Scientist: The target is bacterial large ribosomal subunit protein uL24: MRIRSGDKVLVIAGKEKGKEGTVDRQLTKENRIVVEGVNFITRHVKPRPGVRQSGRIQQEAPIHISNVVLICNKCSKPMKPKIVFLETGARVRSCPKCQEVIDDAR

The starting nanobody, numbered sequentially like the target, is: EVQLVESGGGLVQAGGSLRLFCAASGFTFGTVSMAWLRQAPGKRREWVAYINKNGGTNYADSVRDRFTISRDNAKNTVSLQMNSLKPEDTAIYFCAARGLDSSGRLPSGDNLYHWGQGTQVTVSS

Here is the predicted structure of the unmutated complex.
């Protein structure tokens, strides 16, 4: 699980290349993520209770995780995180460029 | 109840500028990502600009370097500065709030946008 909700990512391939955004959610079985403000599509939404907007609407569509890289929340550089283990045994992600842990440890 | 009220639209000549404003109420504005959408006559609604709750922005390619989205969390407003306007920018512009349900609560795992009534922008040649 290299990418988690709340991560900042840079799109490195496809029509959205060069855009940055925060990961809204993961579709883990598909290796896809929804990134806020990235990859808008038009979608038909049926009228439903609790849904104010219906018909043809825009929203972010999922993109494949191979098309993004993480942006470190400590040094703000694009990077591929390393997995490291804390003294507690917890598995966390670390930035190889600034060596900071990018996950909240408990 | 969520309300988004757009203003600042009008008629402008090509090459001109307009600034749109969106007044937001009925939700905790500073925790909600916002966007501008537009719909030209006979065309589908399209995304124009996005600003997250922390101020990060994205733009559609067609408006990059001409439009600037900004937010003022103290006044619960989002604005769109539109420069170097072209006739193809003619559209109804909608302010939108990301992921709220109809009662103005924060996201329930849905990334649908709520938008207002819109404001007309007409760019003449």
């Amino acid at each position: 699980m290299r990418i988690r909700s709340g991560d900042k990512v840079l799109v490195i391939a496809g029509k959205e290349k060069g855009k940055e955004g925060t990961v809204d959610r993961q579709l883990t079985k598909e290796n896809r993520i929804v990134v806020e403000g990235v990859n808008f599509i038009t979608r038909h939404v049926k009228p439903r209770p609790g849904v104010r907007q219906s018909g043809r609407i825009q929203q972010e569509a999922p993109i494949h995780i191979s098309n993004v890289v993480l942006i470190c929340n400590k040094c703000s550089k694009p990077m591929k995180p390393k997995i490291v283990f804390l003294e507690t045994g917890a598995r966390v992600r670390s930035c190889p460029k600034c060596q900071e842990v990018i996950d909240d440890a408990r | 109840e969520v309300q988004l009220v757009e203003s600042g639209g009008g008629l402008v000549q090509a090459g001109g500028s307009l600034r749109l404003f969106c007044a937001a109420s009925g939700f905790t504005f500073g925790t909600v990502s916002m966007a501008w959408l537009r719909q030209a006559p006979g065309k589908r609604r399209e995304w124009v600009a996005y600003i997250n709750k922390n101020g990060g922005t994205n733009y559609a390619d067609s408006v990059r370097d001409r439009f600037t989205i900004s937010r003022d969390n103290a006044k619960n407003t989002v604005s769109l500065q539109m420069n170097s306007l072209k006739p193809e920018d003619t559209a109804i512009y909608f302010c939108a709030a990301r992921g709220l349900d109809s009662s103005g609560r924060l996201p329930s795992g849905d990334n649908l946008y709520h938008w207002g009534q819109g404001t007309q922008v007409t760019v003449s040649s």

Colleague: Every structure and binding effect we discuss is computed, not measured.

Scientist: What does S33G+S108G do?

Colleague: Predicted affinity is higher, and this becomes the baseline. CDR1 gives up Ser33's hydrogen bond to target Glu36. In CDR3, Gly108 only grazes the target, but Pro107 gains a backbone hydrogen bond to target Arg43, and Asp101 settles against target Arg52. Glycine's flexibility may let the loop fit better.

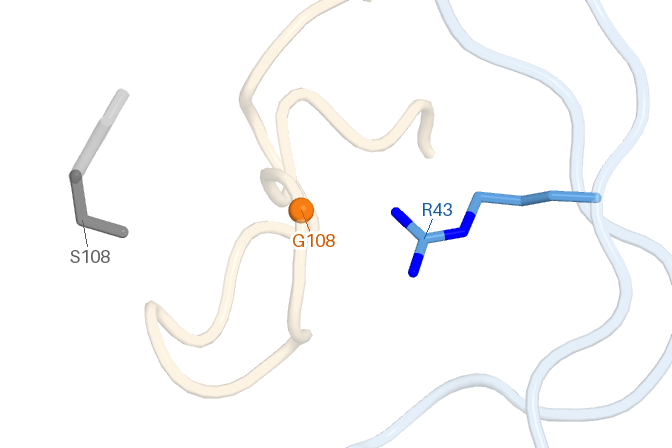
S108G is shown by target Arg43, old binder overlaid on the new pose, with old side chains gray, new ones orange and target residues blue. In every panel, a dashed line is a polar contact in that particular model; the description keeps to bonds found in a majority of the models.

Scientist: And R105G+G108S in CDR3?

Colleague: Predicted affinity is about the same, so the baseline stays. Arg105's light touch on target Pro49, Gly50 and Val51 disappears, as do the new contacts of binder Asp101 and Pro107. The contacts don't explain why this costs so little.

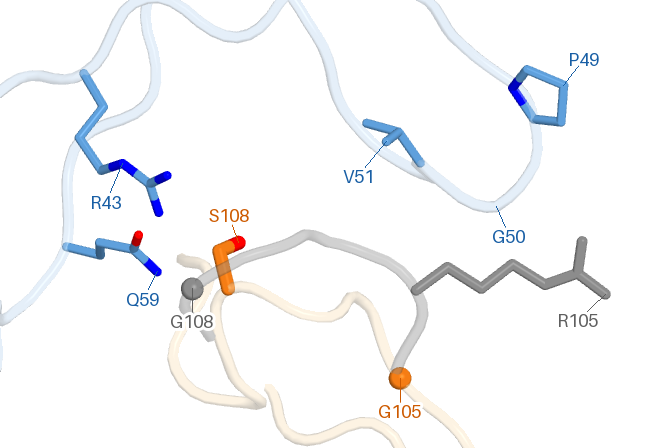
R105G+G108S is shown with target Arg43, Pro49, Gly50 and Val51.

Scientist: What about R98E+S103F?

Colleague: That is expected to hurt badly, and the model cannot place the binder reliably. In CDR3, Arg98 forms salt bridges with target Asp24 and Glu60, which would probably repel glutamate. The bulky Phe103 may also contribute.

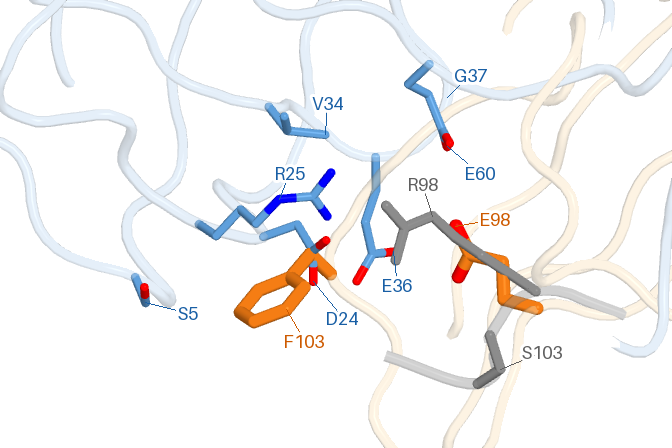
R98E+S103F is overlaid on the earlier pose, with target Asp24, Glu36 and Glu60.

Scientist: How does Y50F+N52S fare in CDR2?

Colleague: It is more likely to bind, by the model, and becomes the baseline. Phe50 lacks tyrosine's hydrogen bond to target Glu36 but still rests against Glu36, Gly37 and Phe40, suggesting the ring matters more than the hydroxyl. Binder residue 52 only brushes that glutamate either way, while framework Arg45 gains a hydrogen bond to target Arg56's backbone.

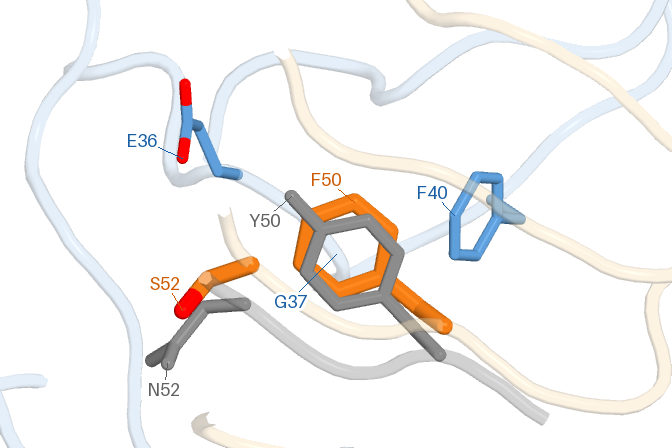
Y50F+N52S appears beside target Glu36, Gly37 and Phe40.

Scientist: What of G108T+L112N+Y113F in CDR3?

Colleague: Predicted affinity is lower. Phe113 keeps its packing on target Phe40 and Glu60 but cannot hydrogen-bond to the latter. Asn112 swaps leucine's packing against target Gln59 for a hydrogen bond, and Thr108 makes no lasting contact. Losing the hydroxyl or the leucine could be responsible.

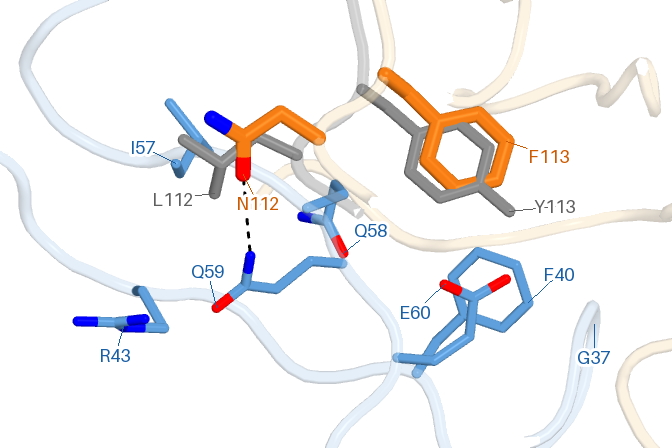
L112N+Y113F is shown with target Phe40, Gln59 and Glu60.

Scientist: And F50N+G109E?

Colleague: By the model, this variant is far less likely to bind, and no dependable pose emerges. Asparagine removes the ring lying against target Phe40. Glutamate may also restrict the loop where Gly109's backbone bonds to target Arg25.

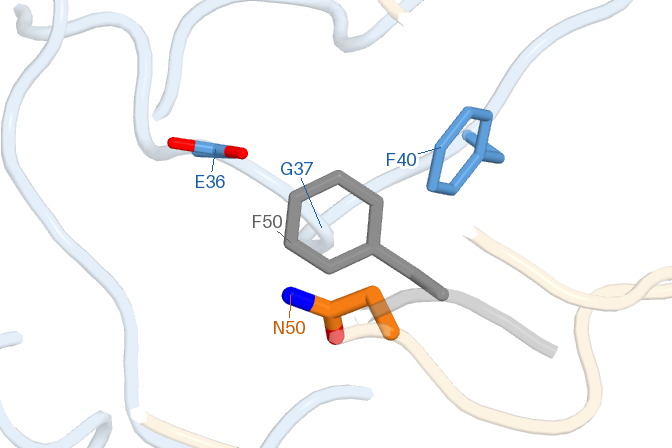
F50N appears with target Glu36, Gly37 and Phe40.

Scientist: What happens with F50L+G108R?

Colleague: Predicted affinity is much lower, with no trustworthy pose. Leucine is hydrophobic but may not replace a flat ring against target Gly37 and Phe40. Gly108 has no stable contact in this baseline, though arginine there could crowd the loop.

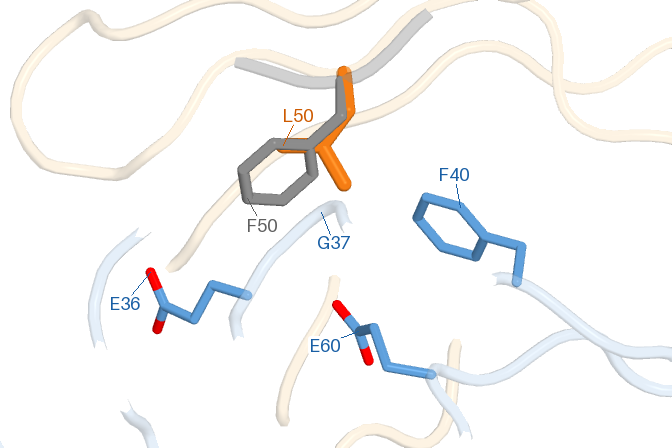
F50L is overlaid on the earlier pose, with target Glu36, Gly37 and Phe40.

Scientist: How about R98H+L112M+Y113W?

Colleague: It is expected to hurt greatly, and its placement is uncertain. Histidine, shorter and mostly neutral, probably cannot sustain Arg98's salt bridges to target Asp24, Glu36 and Glu60. Trp113 lacks the hydroxyl suited to that last glutamate, and Met112 replaces the leucine against target Gln59, so blame may be shared.

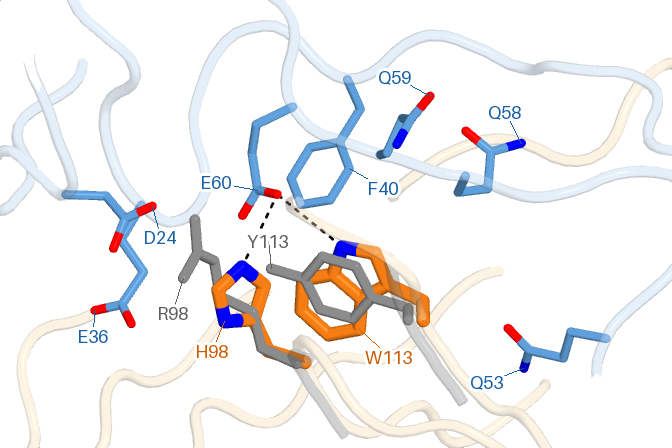
R98H+Y113W is shown with target Asp24, Glu36, Phe40 and Glu60.

Scientist: What does S102T+R105G+H114T do in CDR3?

Colleague: It is expected to help, and becomes the baseline. Thr102 hydrogen-bonds to target Gly50's backbone, where serine had no lasting contact. Gly105 grazes target Arg48. Thr114 largely gives up histidine's packing on target Arg52, which framework Val2 now meets. The loop may sit better, though no single change can take credit.

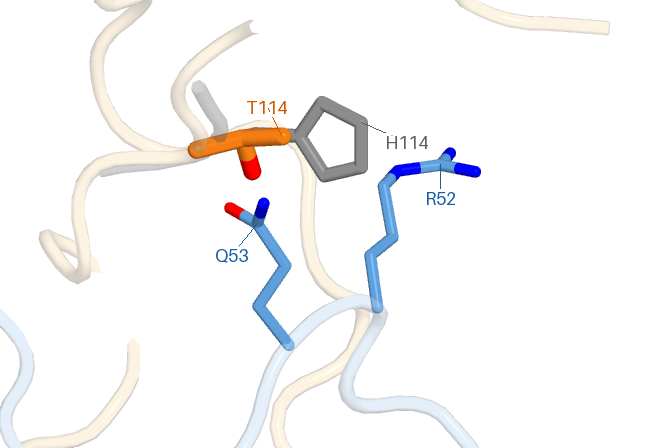
H114T appears beside target Arg52 and Gln53.

Scientist: And R98K+L100Y?

Colleague: Predicted affinity is far lower, without a reliable pose. Lysine keeps the charge but lacks arginine's broad guanidinium group, which may be needed to span target Asp24, Glu36 and Glu60. Leu100 only skims target Arg52, but a larger tyrosine could also interfere.

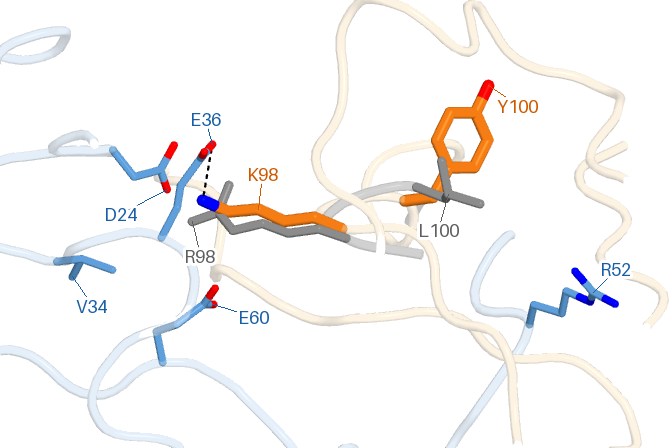
R98K+L100Y is shown with target Asp24, Glu36, Arg52 and Glu60.

Scientist: What about N58P+S103E?

Colleague: The model makes binding much less likely. In CDR2, Pro58 rests on target Gly37 but cannot donate asparagine's hydrogen bonds to the Glu20 and Gly37 backbones. Binder Glu103 and Thr102 also lose the hydrogen bonds to target Gly50, so separate anchors appear to loosen together.

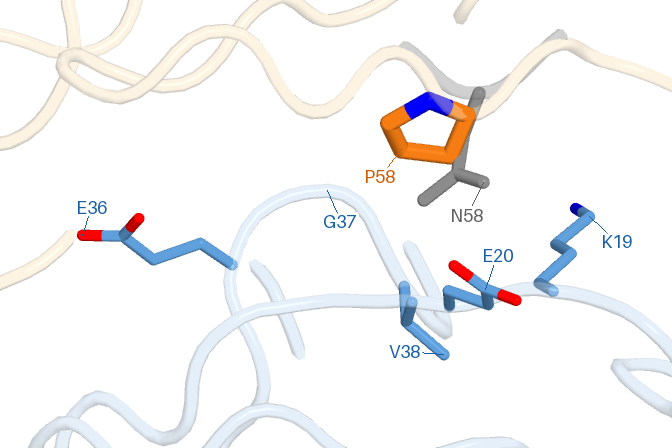
N58P appears with target Lys19, Glu20 and Gly37.

Scientist: How does F50M+G108Y fare?

Colleague: It is expected to hurt severely. Met50 loses the ring's contact with target Phe40. In this baseline Gly108's backbone bonds to target Arg43 and Gln59; tyrosine instead lies against target Ile41, Ala61 and Pro62. Binder Leu106 also loses packing, suggesting a disturbed loop.

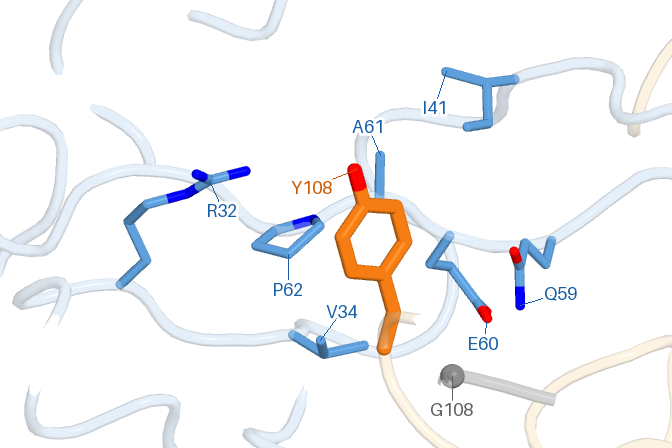
G108Y is shown with target Ile41, Ala61 and Pro62.

Scientist: And S103T+N111G+L112P?

Colleague: Predicted affinity is lower, and the pose moves. Gly111 loses asparagine's hydrogen bonds to target Gln59 and Glu60. Pro112 still meets target Gln59 but leaves hydrophobic Val45 and Ile57, while binder Thr103 loses the backbone bond to target Gly50. Any of these could matter.

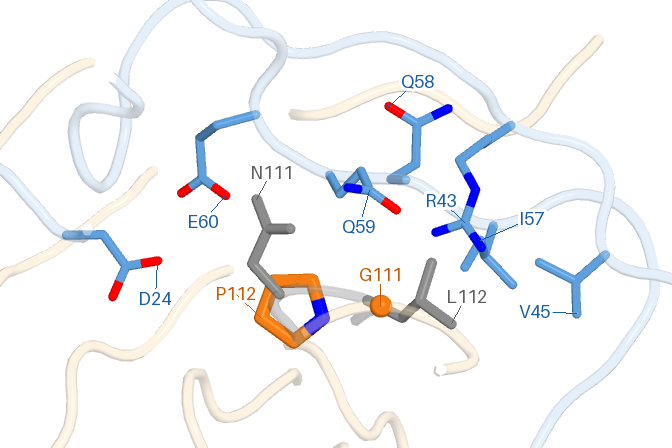
N111G+L112P appears with target Val45, Ile57, Gln59 and Glu60.

Scientist: What comes of G108V+Y113R?

Colleague: This variant is far less likely to bind, by the model. Tyr113 lies along target Phe40 and Gln58 through Glu60, hydrogen-bonding to Gln58 and Glu60; arginine instead meets target Gln53 in a shifted pose. Val108 touches target Ile57 but loses glycine's backbone bonds. The new packing seems poor compensation.

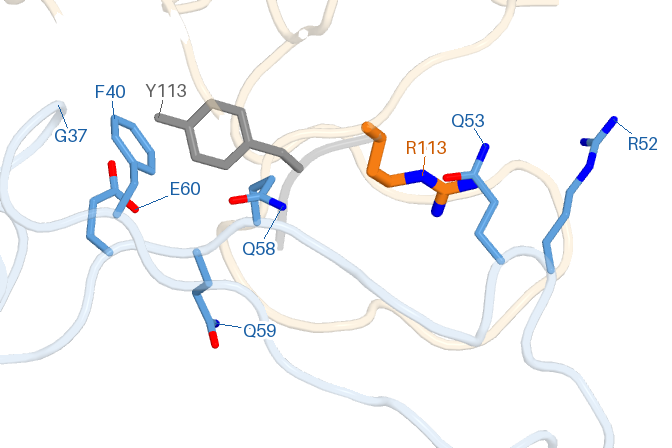
Y113R is shown with target Phe40, Gln53, Gln58 and Glu60.

Scientist: What about L100V+N111Y?

Colleague: That is expected to hurt. Tyr111 reaches target Asp24 and bonds through its backbone to Gln59, but loses asparagine's bonds to target Glu60. Val100 loses a faint contact with target Arg52. New salt bridges from binder Asp110 to target Arg25 and Arg43 apparently don't compensate.

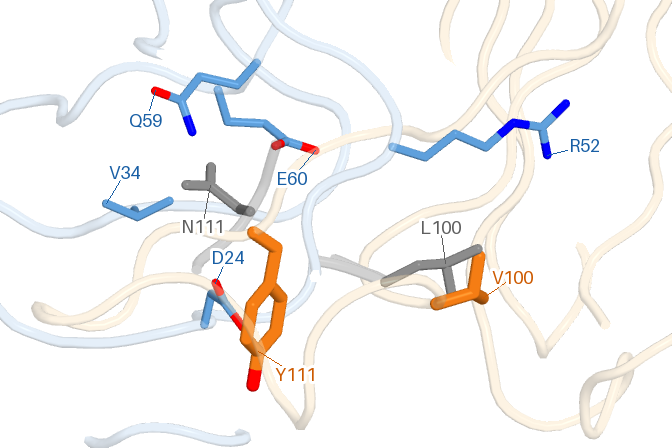
L100V+N111Y appears with target Asp24, Arg52, Gln59 and Glu60.

Scientist: And T102R+P107I?

Colleague: Predicted affinity drops. Arg102 finds no steady partner, forfeiting threonine's bonds to target Gly50. Ile107 packs against target Arg52 instead of bonding to Arg43, perhaps because proline's rigidity helps shape the loop.

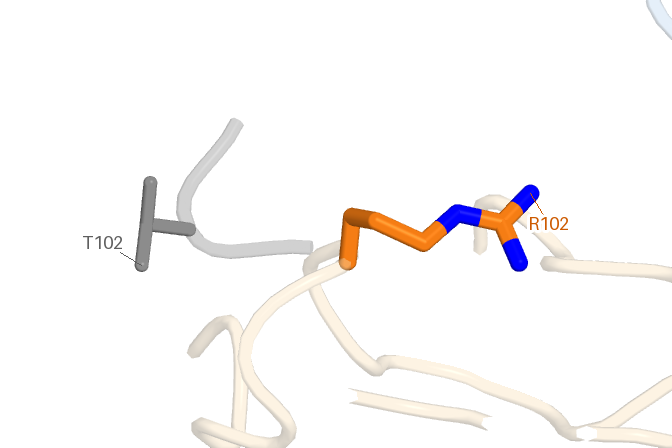
T102R is shown with the old binder overlaid on the new pose.

Scientist: What does L100W+Y113H do?

Colleague: Predicted affinity is much lower. The binder shifts, and His113 meets target Gln53 in place of Phe40 and Gln58 through Glu60. Its smaller ring probably cannot reproduce tyrosine's packing and reach. Binder Trp100 adds no lasting contact.

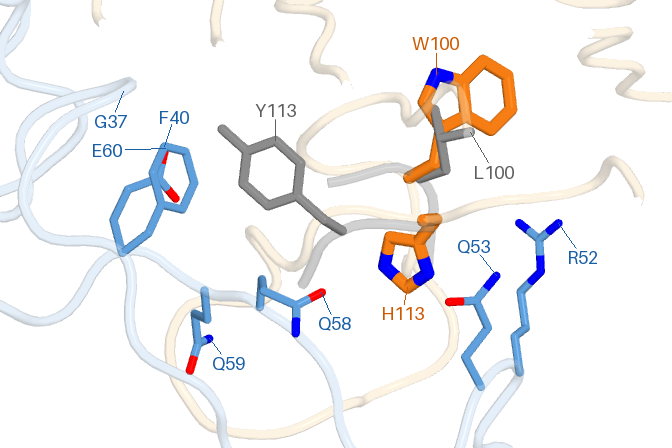
L100W+Y113H appears with target Phe40, Arg52, Gln53 and Glu60.

Scientist: How about F50Y+L112F?

Colleague: By the model, it is less likely to bind. Tyr50 regains its bond to target Glu36, and Phe112 keeps leucine's partners, so these contacts don't explain the result. Binder Val2 and Asp101 lose contacts around target Val51 and Arg52, possibly an indirect cost.

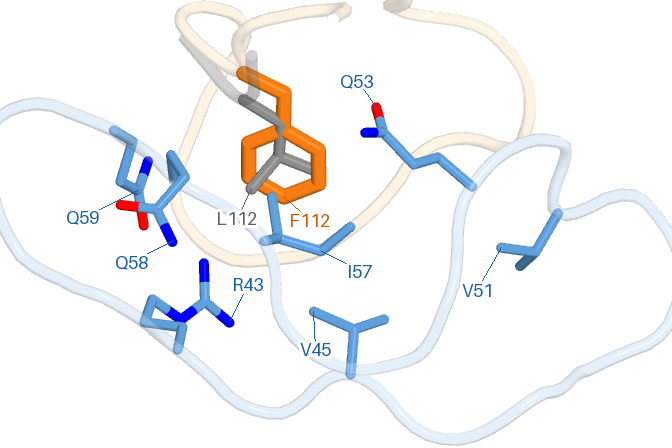
L112F is shown with target Val45, Ile57 and Gln59.

Scientist: And G104W+L112Y?

Colleague: It is expected to hurt. Trp104 keeps the backbone bond to target Arg48 and adds packing on Val51, but binder Asp101 loses its own contact with that valine. Tyr112 loses target Val45, suggesting leucine fits this hydrophobic patch better.

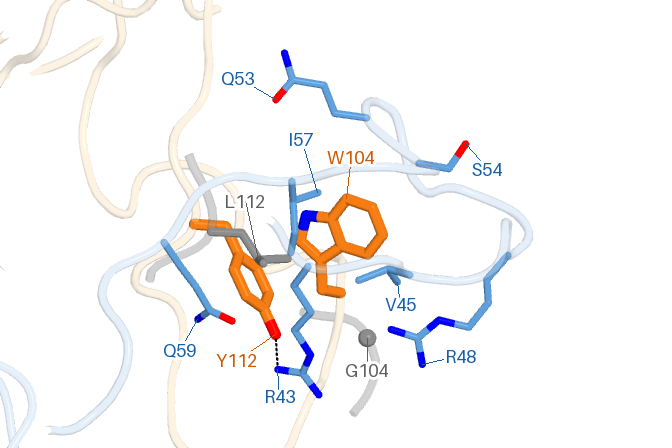
G104W+L112Y appears with target Val45, Arg48, Ile57 and Gln59.

Scientist: Which design is best overall?

Colleague: The one carrying S33G+Y50F+N52S+S102T+R105G+S108G+H114T. Its predicted affinity is far higher than the starting design's, and its interface is confidently modelled: EVQLVESGGGLVQAGGSLRLFCAASGFTFGTVGMAWLRQAPGKRREWVAFISKNGGTNYADSVRDRFTISRDNAKNTVSLQMNSLKPEDTAIYFCAARGLDTSGGLPGGDNLYTWGQGTQVTVSS

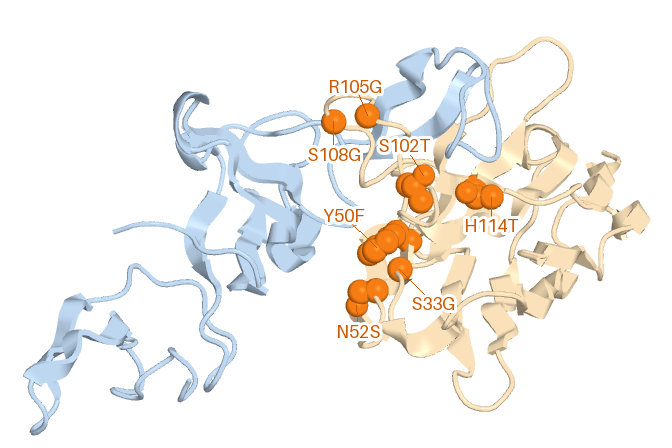
The final complex shows the target in pale blue and the binder in pale orange, with changed side chains as orange spheres.

Scientist: So what does this target want from a binder?

Colleague: The changes come in groups, so individual preferences are inferred. The predictions favor arginine at binder position 98, facing the target's acidic Asp24, Glu36 and Glu60. They favor binder Phe50 and Tyr113 against target Phe40, with the tyrosine and binder Asn111 hydrogen-bonding to target Glu60. Binder Leu112 suits target Val45 and Ile57. Compact polar residues, binder Asn58, Thr102 and Ser103, suit the target's exposed backbone, and binder position 108 is best kept small.

They disfavor replacing Arg98, even with lysine, removing the ring at 50, substituting Tyr113, or putting aromatics at 111 or 112. Extra bulk in CDR3 can create contacts while still lowering predicted affinity.